# Shaping a minibinder against a plant bromodomain protein

The starting design is a 73-residue minibinder, modelled with its first helix lying against a bromodomain-containing protein from flowering plants. All structures and binding outcomes here are computed estimates, and none has been measured.

Target: MDVPVLDVLNVPTVSGYNNVEEVEGYQHLVDELSLKIEELEQKMIEVEQFNSSTSKKHLKASKGSSNSKDKDKEKHIPSLNKQQQEASKREAAAAKRMHDLMRQFGTILSQITRHKWAWPFMQPVDVEGLGLHDYYEVIDKPMDFNTIKNQMEANDGTRYKNVRQICGDVRLIFKNAMKYNEERSNVHVMAKTLLKKFEEKWLQFLPKVIEEEKRREEEEAEAQMNIQLVYEAAHNKMARDINNELHELDLHLEELREMVVQKCRFDLYFKLCIF

Starting design: MEEYEEFSSSEAYLLGYRILREYGPEDINFDLDDDDFDDDGDFELAFEIEADDYYYYFYWTEDGLRALRRKLS

The predicted pose of the binder on its target:
Amino acid sequence: MDVPVLDVLNVPTVSGYNNVEEVEGYQHLVDELSLKIEELEQKMIEVEQFNSSTSKKHLKASKGSSNSKDKDKEKHIPSLNKQQQEASKREAAAAKRMHDLMRQFGTILSQITRHKWAWPFMQPVDVEGLGLHDYYEVIDKPMDFNTIKNQMEANDGTRYKNVRQICGDVRLIFKNAMKYNEERSNVHVMAKTLLKKFEEKWLQFLPKVIEEEKRREEEEAEAQMNIQLVYEAAHNKMARDINNELHELDLHLEELREMVVQKCRFDLYFKLCIF
Amino acid sequence: MEEYEEFSSSEAYLLGYRILREYGPEDINFDLDDDDFDDDGDFELAFEIEADDYYYYFYWTEDGLRALRRKLS
């Protein structure tokens, strides 16, 4: 039996005729998906670099964990809305504690200002009425107890933020008087005496101030850590989403590659079988 | 005739402050009881002085510093 010489132009139209364009179409899809996969892999590298940087800061020691670690971390992290509510409660409680400290400090001020020698310090020094022509050259920031009282009650943004600021201004009253007036003068001696009495009362009050400052420092540190955990959880979710998309694209790409291979095998088989 | 001149709180402040600057501690009679204020809340004498033919009496009230003076001769 002779092997027939096949003239391709005489073969009837068959589905294999369009396979070159169809295979090229699949190859373009494979190339397109491969580029997208490369792009997502680059994004994953950026996300992993971010997570490695933040992980060094606060969770190295938390590795003792077992199986579904990301879900356990997300389960223990409150929602953003709940975290905002708890933060608002803590700030309200802190404001109430600060208000209470200010009130207690006010009691100390009342004790000092009721002293029979406090009267020179109750209002601004009347520089013009007393003829103190060099007062403002010597004293940078005049201060008095009425000015302090007004600033404690101010609504114009100048209100004291903490009791240490008030304490500083009380000291300033007496230090101004001791700076301007000679050491043996009446006003100097009166200021020195009242400063000593104030410092004794301040020393008894100071432990409450230090305790509140330590509490606020601990609250701020905890708030900072909660913010970091929220950012870390968001980036972990992003990494999972990218990884899921990469997995779906890999499956799609493998399916397309198999279709191309099957198409090439069918075309080769068809060409061989026609003889 | 002993006639006392009364000073307003603002006048007493200026006068008292000038006296504190012009005279030394040896010239001014401060109340020597250096205790904190009485629980009754009345502050009577802040200081007194005899100066320039006048007697000055300064006293502390809840409304601020007050002062009286009279001529000595």
């Amino acid at each position: 039996m002779d092997v027939p010489v096949l003239d391709v132009l005489n073969v009837p139209t068959v589905s294999g005729y369009n396979n070159v364009e169809e295979v090229e179409g699949y190859q373009h899809l494979v190339d397109e998906l491969s580029l997208k996969i490369e792009e997502l892999e680059q994004k994953m590298i950026e996300v992993e670099q971010f997570n490695s940087s933040t992980s060094k800061k606060h969770l190295k020691a938390s590795k003792g964990s077992s199986n579904s670690k990301d879900k356990d971390k997300e389960k223990h992290i409150p929602s953003l809305n709940k975290q905002q509510q708890e933060a608002s409660k803590r700030e309200a409680a802190a404001a109430k504690r600060m208000h209470d400290l200010m009130r207690q400090f006010g009691t100390i001020l009342s004790q000092i200002t009721r002293h029979k020698w406090a009267w020179p310090f109750m209002q601004p020094v009347d520089v013009e009425g007393l003829g103190l022509h060099d007062y403002y050259e010597v004293i940078d920031k005049p201060m008095d107890f009425n000015t302090i009282k007004n600033q404690m009650e101010a609504n114009d943004g100048t209100r004291y933020k903490n009791v240490r600021q008030i304490c500083g201004d009380v000291r300033l009253i007496f230090k101004n008087a001791m700076k301007y007036n000679e050491e043996r003068s009446n006003v100097h001696v009166m200021a020195k005496t009242l400063l000593k009495k104030f410092e004794e009362k301040w020393l008894q009050f100071l432990p409450k101030v230090i305790e509140e400052e330590k509490r606020r420092e601990e609250e701020e540190a905890e708030a900072q850590m909660n913010i970091q955990l929220v950012y870390e959880a968001a980036h972990n979710k992003m990494a999972r989403d990218i990884n899921n998309e990469l997995h779906e694209l890999d499956l799609h790409l493998e399916e397309l590659r198999e279709m191309v291979v099957q198409k090439c095998r069918f075309d080769l088989y068809f060409k061989l079988c026609i003889f | 005739m002993e006639e006392y001149e009364e000073f307003s709180s603002s006048e007493a402040y200026l006068l008292g402050y000038r006296i504190l600057r012009e005279y030394g501690p040896e010239d001014i009679n401060f109340d020597l009881d250096d205790d904190d204020f009485d629980d009754d809340g009345d502050f009577e004498l802040a200081f007194e002085i005899e100066a320039d033919d006048y007697y000055y009496y300064f006293y502390w009230t809840e409304d601020g510093l007050r002062a009286l003076r009279r001529k000595l001769s």

Along that helix, binder Tyr13, Leu14, Tyr17 and Leu20 cover a largely nonpolar patch that includes target Trp119, Pro120, Leu130, Val187 and Met190. Binder Phe47, Trp60 and Leu65 also meet Trp119, while binder Asp31 forms a salt bridge with target Lys116. Each design is compared with the best so far, called the working design.

## Design 1

Q: Do proline in place of Leu20, leucine in place of Tyr23 and asparagine in place of Phe43 improve predicted binding?

A: No, it becomes far worse, with no reliable pose. Leu20 normally rests against target Trp119, Asn186, Val187 and Met190. Proline may disturb both that packing and the helix, though the three substitutions cannot be separated.

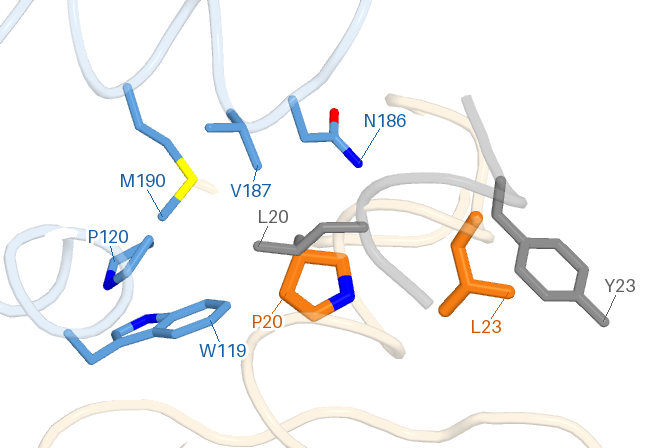
Proline at 20 and leucine at 23 near target Trp119 and Asn186, with old side chains gray, new ones orange and target residues blue. Here and below, any dashes link polar atoms that lie close in one sampled model; the text goes by what most predictions agree on, which may be fewer bonds.

## Design 2

Q: Would glycine in place of Leu14, lysine in place of Tyr17 and histidine in place of Leu65 be worth keeping?

A: No, predicted binding declines steeply and the placement becomes uncertain. Leu14 and Tyr17 both cover target Leu130. Removing one side chain and charging the other plausibly spoils this nonpolar contact.

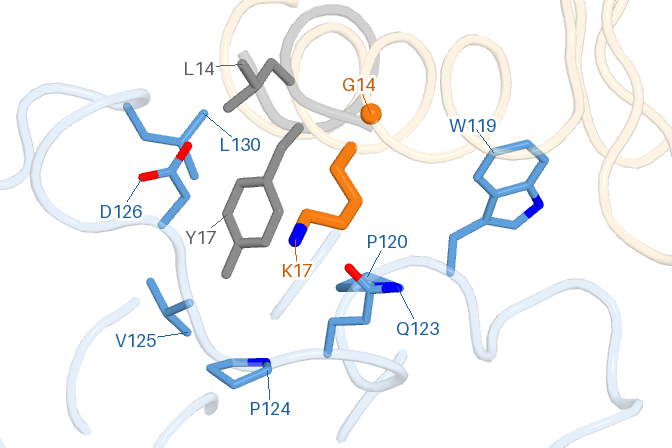
Glycine at 14 and lysine at 17 beside target Pro120, Asp126 and Leu130.

## Design 3

Q: What consequence do glycine in place of Arg21, isoleucine in place of Trp60 and alanine in place of Leu65 have?

A: Predicted binding becomes much weaker, without a dependable pose. Arg21 normally touches target Leu132, and the other two meet Trp119. Shrinking all three may remove too much support.

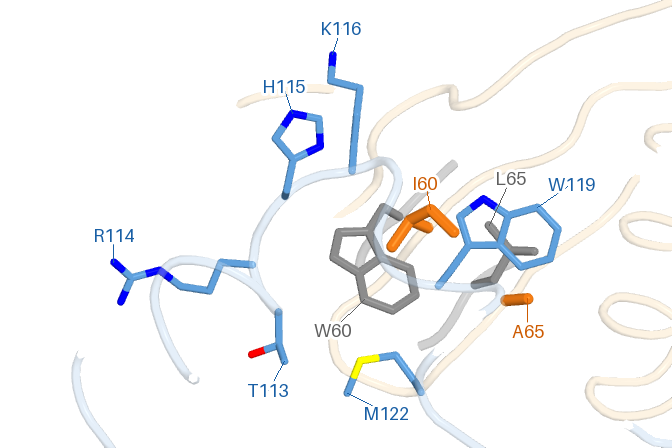
Isoleucine at 60 and alanine at 65 near target Lys116 and Trp119.

## Design 4

Q: True or false: with isoleucine in place of Pro25, the binder is predicted to bind less tightly than the working design.

A: True. Both residues only graze target Arg184 and Asn186, with isoleucine also brushing Val189. Farther away, binder Tyr13 loses its hydrogen bond to the target's Asp126 backbone. Proline may help by shaping its loop.

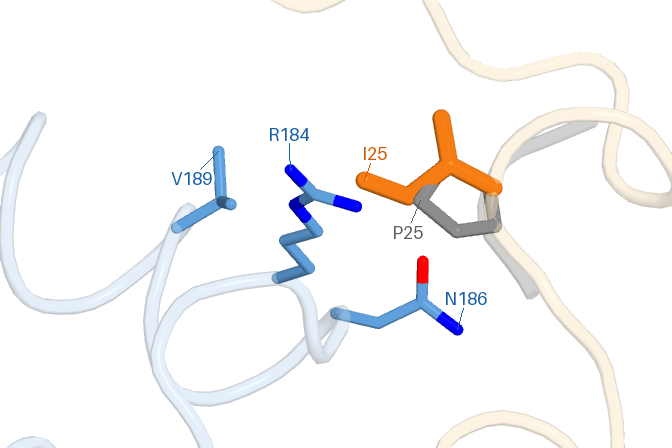
Isoleucine at 25 beside target Arg184, Asn186 and Val189.

## Design 5

Q: Up, down or flat: predicted binding with serine in place of Tyr23, tyrosine in place of Phe37 and tryptophan in place of Leu45?

A: Flat. Ser23 adds hydrogen bonds to target Asn186, and Trp45 settles against target Lys116. However, Tyr13 loses its bond to target Asp126 and Leu20 leaves target Val187, so gains and losses may cancel.

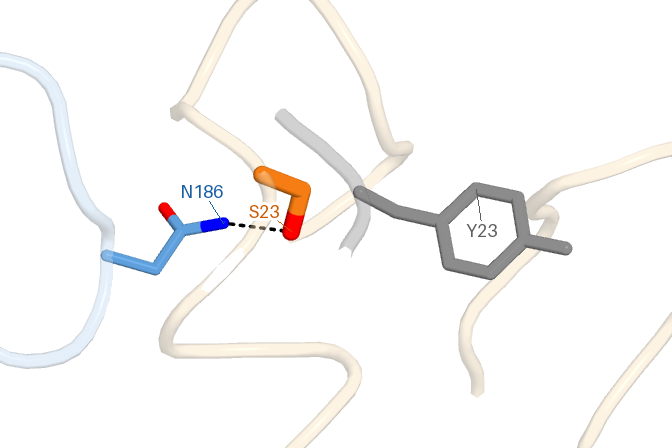
Serine at 23 beside target Asn186.

## Design 6

Q: What's the verdict on asparagine in place of Gly16, glutamate in place of Leu20 and leucine in place of Ala46?

A: Unfavorable: predicted binding is far weaker, and no convincing pose emerges. Glutamate would bring charge into Leu20's mostly nonpolar surroundings. The larger residues at 16 and 46 might also crowd target Trp119.

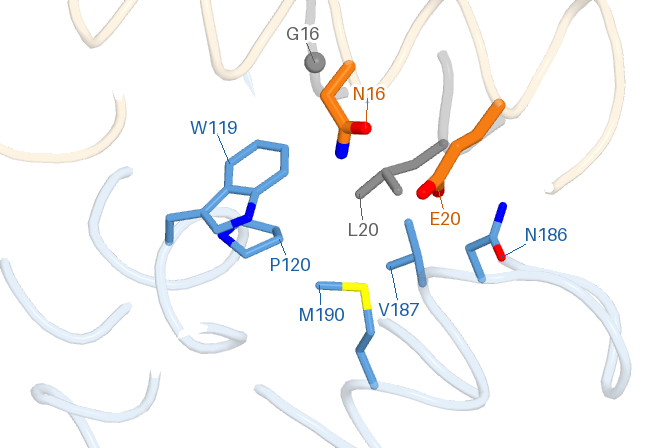
Asparagine at 16 and glutamate at 20, overlaid on the earlier pose near target Trp119, Val187 and Met190.

## Design 7

Q: Do phenylalanine in place of Leu14 and tyrosines in place of Leu45 and Phe47 improve predicted binding?

A: No, it drops sharply, leaving no reliable pose. Leu14 fits against target Asp126, Gly129 and Leu130, and Phe47 against Trp119. An added ring or hydroxyl may not fit, but the responsible substitution is unknown.

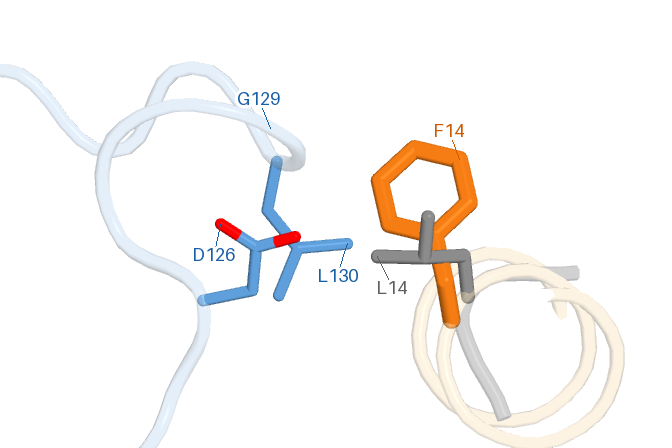
Phenylalanine at 14 beside target Asp126, Gly129 and Leu130.

## Design 8

Q: Would isoleucine in place of Leu20, phenylalanine in place of Pro25 and glutamine in place of Asp31 be worth adopting?

A: No, predicted binding falls a long way, and the pose is unresolved. Isoleucine branches closer to the backbone than leucine, the loop loses its proline, and glutamine cannot form the salt bridge to target Lys116. Any of these could contribute.

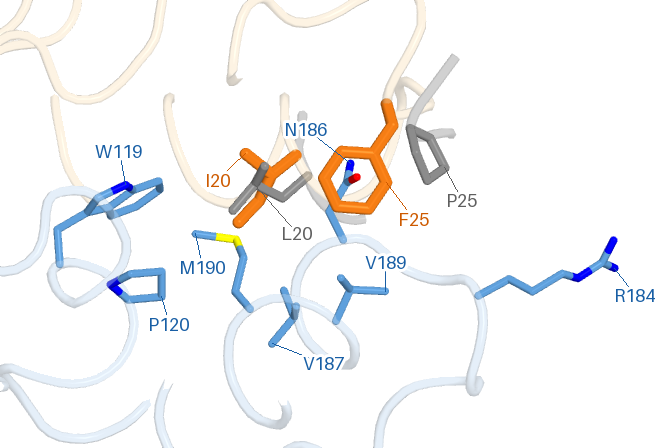
Isoleucine at 20 and phenylalanine at 25 near target Trp119, Arg184 and Asn186.

## Design 9

Q: What does glutamine in place of Phe37 do to predicted binding?

A: Essentially nothing. Phenylalanine only skims target Gln111 and glutamine makes no lasting contact, so little seems to be at stake.

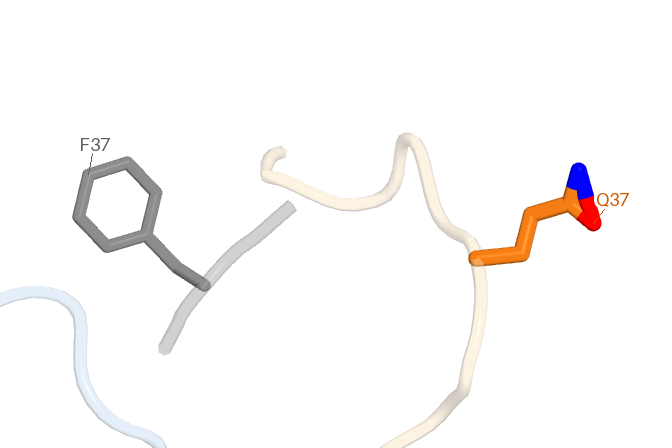
Glutamine at 37, with the old binder overlaid on the new pose and no target residue near enough to draw.

## Design 10

Q: True or false: phenylalanine in place of Leu20 loosens predicted binding.

A: True, and severely, with no trustworthy pose remaining. This substitution isolates position 20. Since phenylalanine is also nonpolar, the space among target Trp119, Val187 and Met190 probably demands leucine's size and shape.

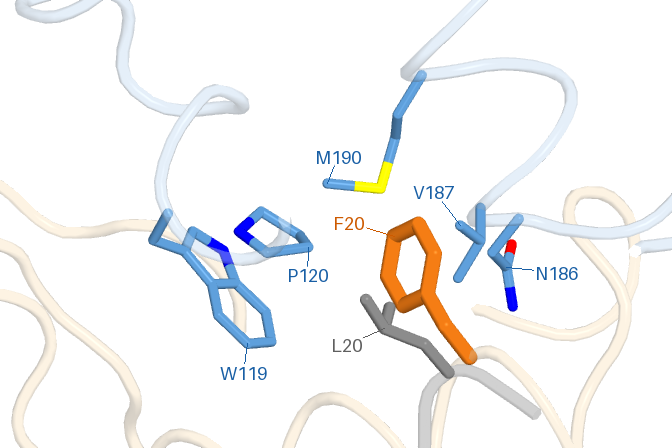
Phenylalanine at 20, overlaid on the earlier pose near target Trp119, Val187 and Met190.

## Design 11

Q: Is predicted binding up, down or flat with glutamine in place of Leu65?

A: Flat. Glutamine still contacts target Trp119, reaches Met122, and hydrogen bonds to Gln123 and the Trp119 backbone. Meanwhile, binder Tyr13 switches hydrogen-bond partners, and contacts with target Val187 and Leu132 disappear. The interface rearranges without a net gain.

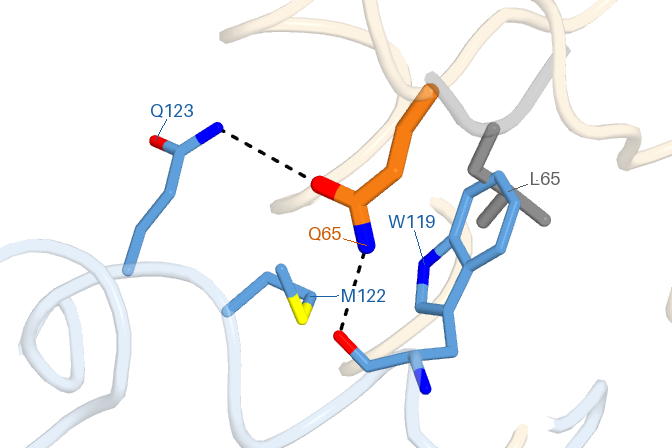
Glutamine at 65 beside target Trp119, Met122 and Gln123.

## Design 12

Q: What's the verdict on valine in place of Gly16, histidine in place of Gly24 and valine in place of Asp31?

A: Strongly unfavorable for predicted binding, with no settled pose. The glycines lie close to target Trp119 and Asn186, respectively, where side chains might clash. Val31 also cannot pair with the charge of target Lys116, though its share of the loss is unclear.

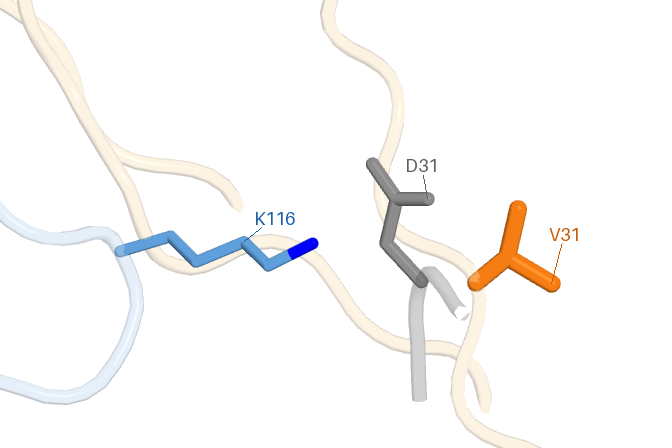
Valine at 31, overlaid on the earlier pose beside target Lys116.

## Design 13

Q: Do tyrosine in place of Phe30, glutamate in place of Asp36 and aspartate in place of Phe43 improve predicted binding?

A: No, they are roughly neutral. Tyr30 stays against target Trp117 but trades packing on Asn186 and Met190 for a hydrogen bond to Asn186. Positions 36 and 43 make no steady target contact before or after.

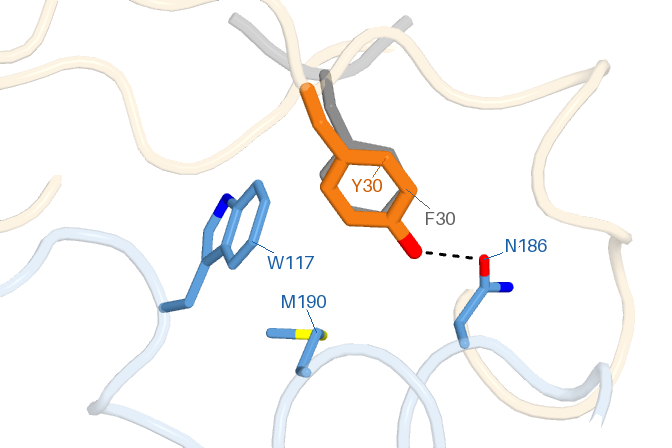
Tyrosine at 30 near target Trp117, Asn186 and Met190.

## Design 14

Q: Would arginine in place of Trp60 be worth keeping?

A: Yes, predicted binding improves, and this becomes the working design. Tryptophan lies against target Lys116 and Trp119, whereas arginine hydrogen bonds to the backbone of target Thr113 and His115. Its long, positively charged side chain probably suits the carbonyl oxygens where that target helix ends.

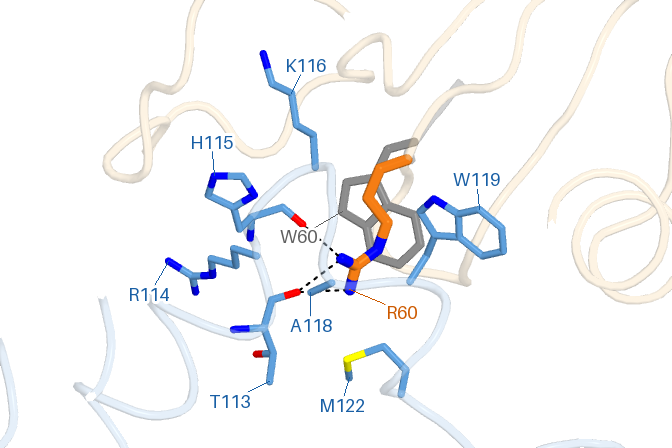
Arginine at 60 near target Thr113, His115, Lys116 and Trp119.

## Design 15

Q: What follows from tryptophan in place of Tyr13, alanine in place of Asp31 and glutamate in place of Asp35?

A: Predicted binding becomes stronger, and all three join Arg60 in the working design. Trp13 keeps tyrosine's contacts with target Trp119, Gln123 and Asp126 and adds Pro120, Val125 and Leu130. Its hydrogen bond goes to the Trp119 backbone instead of Asp126.

Ala31 gives up the salt bridge to target Lys116, but binder Glu44 forms one. Arg60 now also leans on Trp119, while Glu35 makes no steady contact. The broader ring at 13 is a plausible source of the gain, although no design tests it alone.

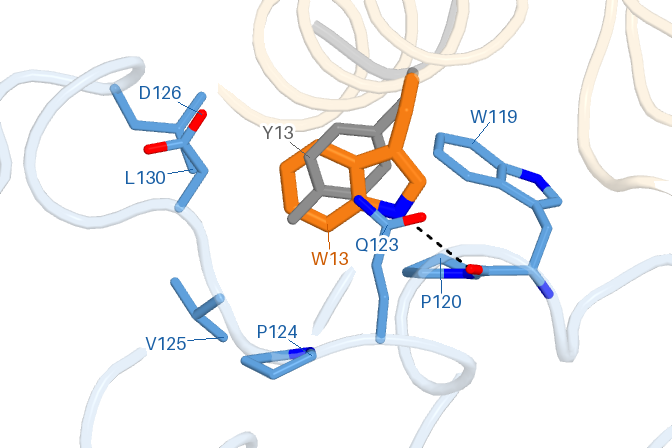
Tryptophan at 13 among target Trp119, Pro120, Gln123, Val125, Asp126 and Leu130.

## Design 16

Q: True or false: glutamine in place of Ser10 weakens predicted binding.

A: False; it is roughly equal. Neither side chain engages the target consistently, which likely explains the tolerance.

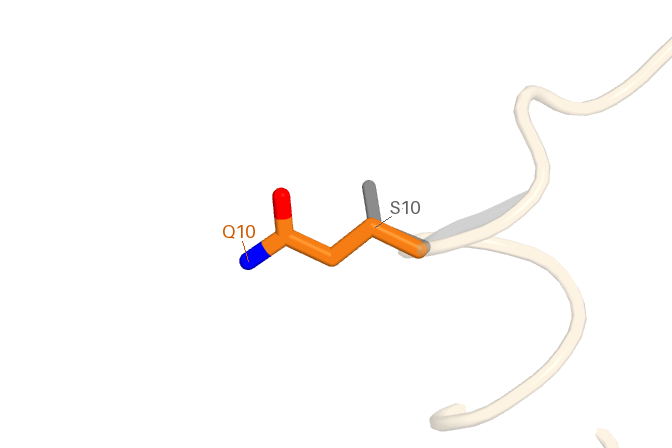
Glutamine at 10, with no target residue near enough to draw.

## Design 17

Q: Up, down or flat: predicted binding with tyrosine in place of Glu35?

A: Flat. Glutamate has no steady partner, and tyrosine merely brushes target Lys197, apparently too lightly to matter.

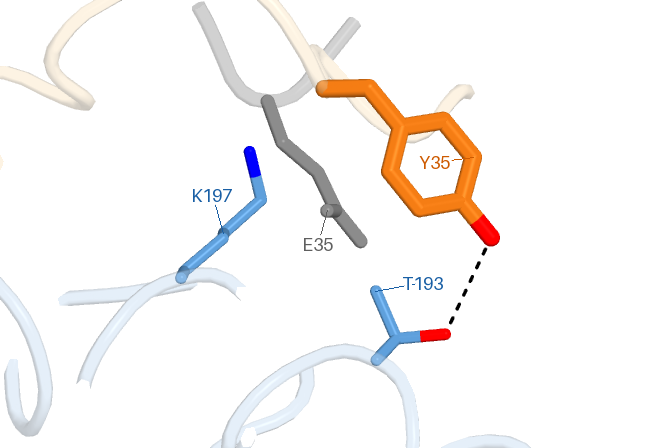
Tyrosine at 35 near target Thr193 and Lys197, with the old binder overlaid on the new pose.

## The final design

Design 15 is the best overall, carrying Trp13, Ala31, Glu35 and Arg60. Its interface is modelled with confidence, and its predicted binding is far better than the starting design's.

Final design: MEEYEEFSSSEAWLLGYRILREYGPEDINFALDDEDFDDDGDFELAFEIEADDYYYYFYRTEDGLRALRRKLS

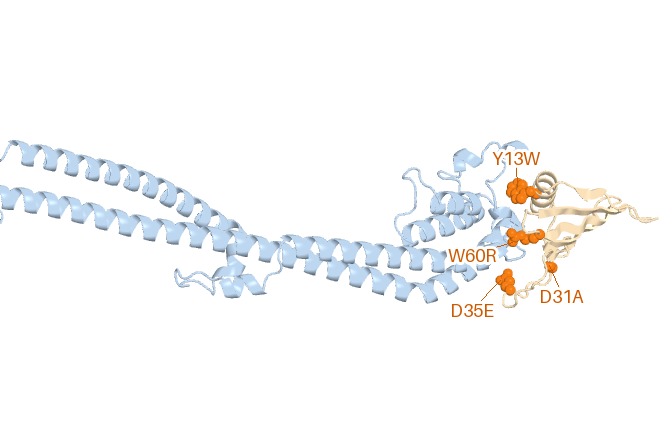
The final complex, with the target pale blue, the binder pale orange and side chains that differ from the start as orange spheres.

## What this target wants

The predictions favor a closely fitted nonpolar helix face over target Trp119, Pro120, Leu130, Val187 and Met190. On the binder, that means leucine at 20, supported by Leu14, Tyr17, Phe47 and probably a broad aromatic at 13. Arginine is favored over tryptophan at 60, where it reaches the target backbone. Target Lys116 pairs with an acidic side chain in both the starting and final designs, but that partner need not sit at 31.

The predictions argue against a bulky ring at 20 and against isoleucine at 25. Other replacements for Leu20, and side chains at Gly16, also look risky, though they appear only in combinations. Peripheral positions 10, 35 and 37 tolerate the substitutions tried without benefit, and extra hydrogen bonds from 23 or 65 bring no predicted gain when other contacts are lost.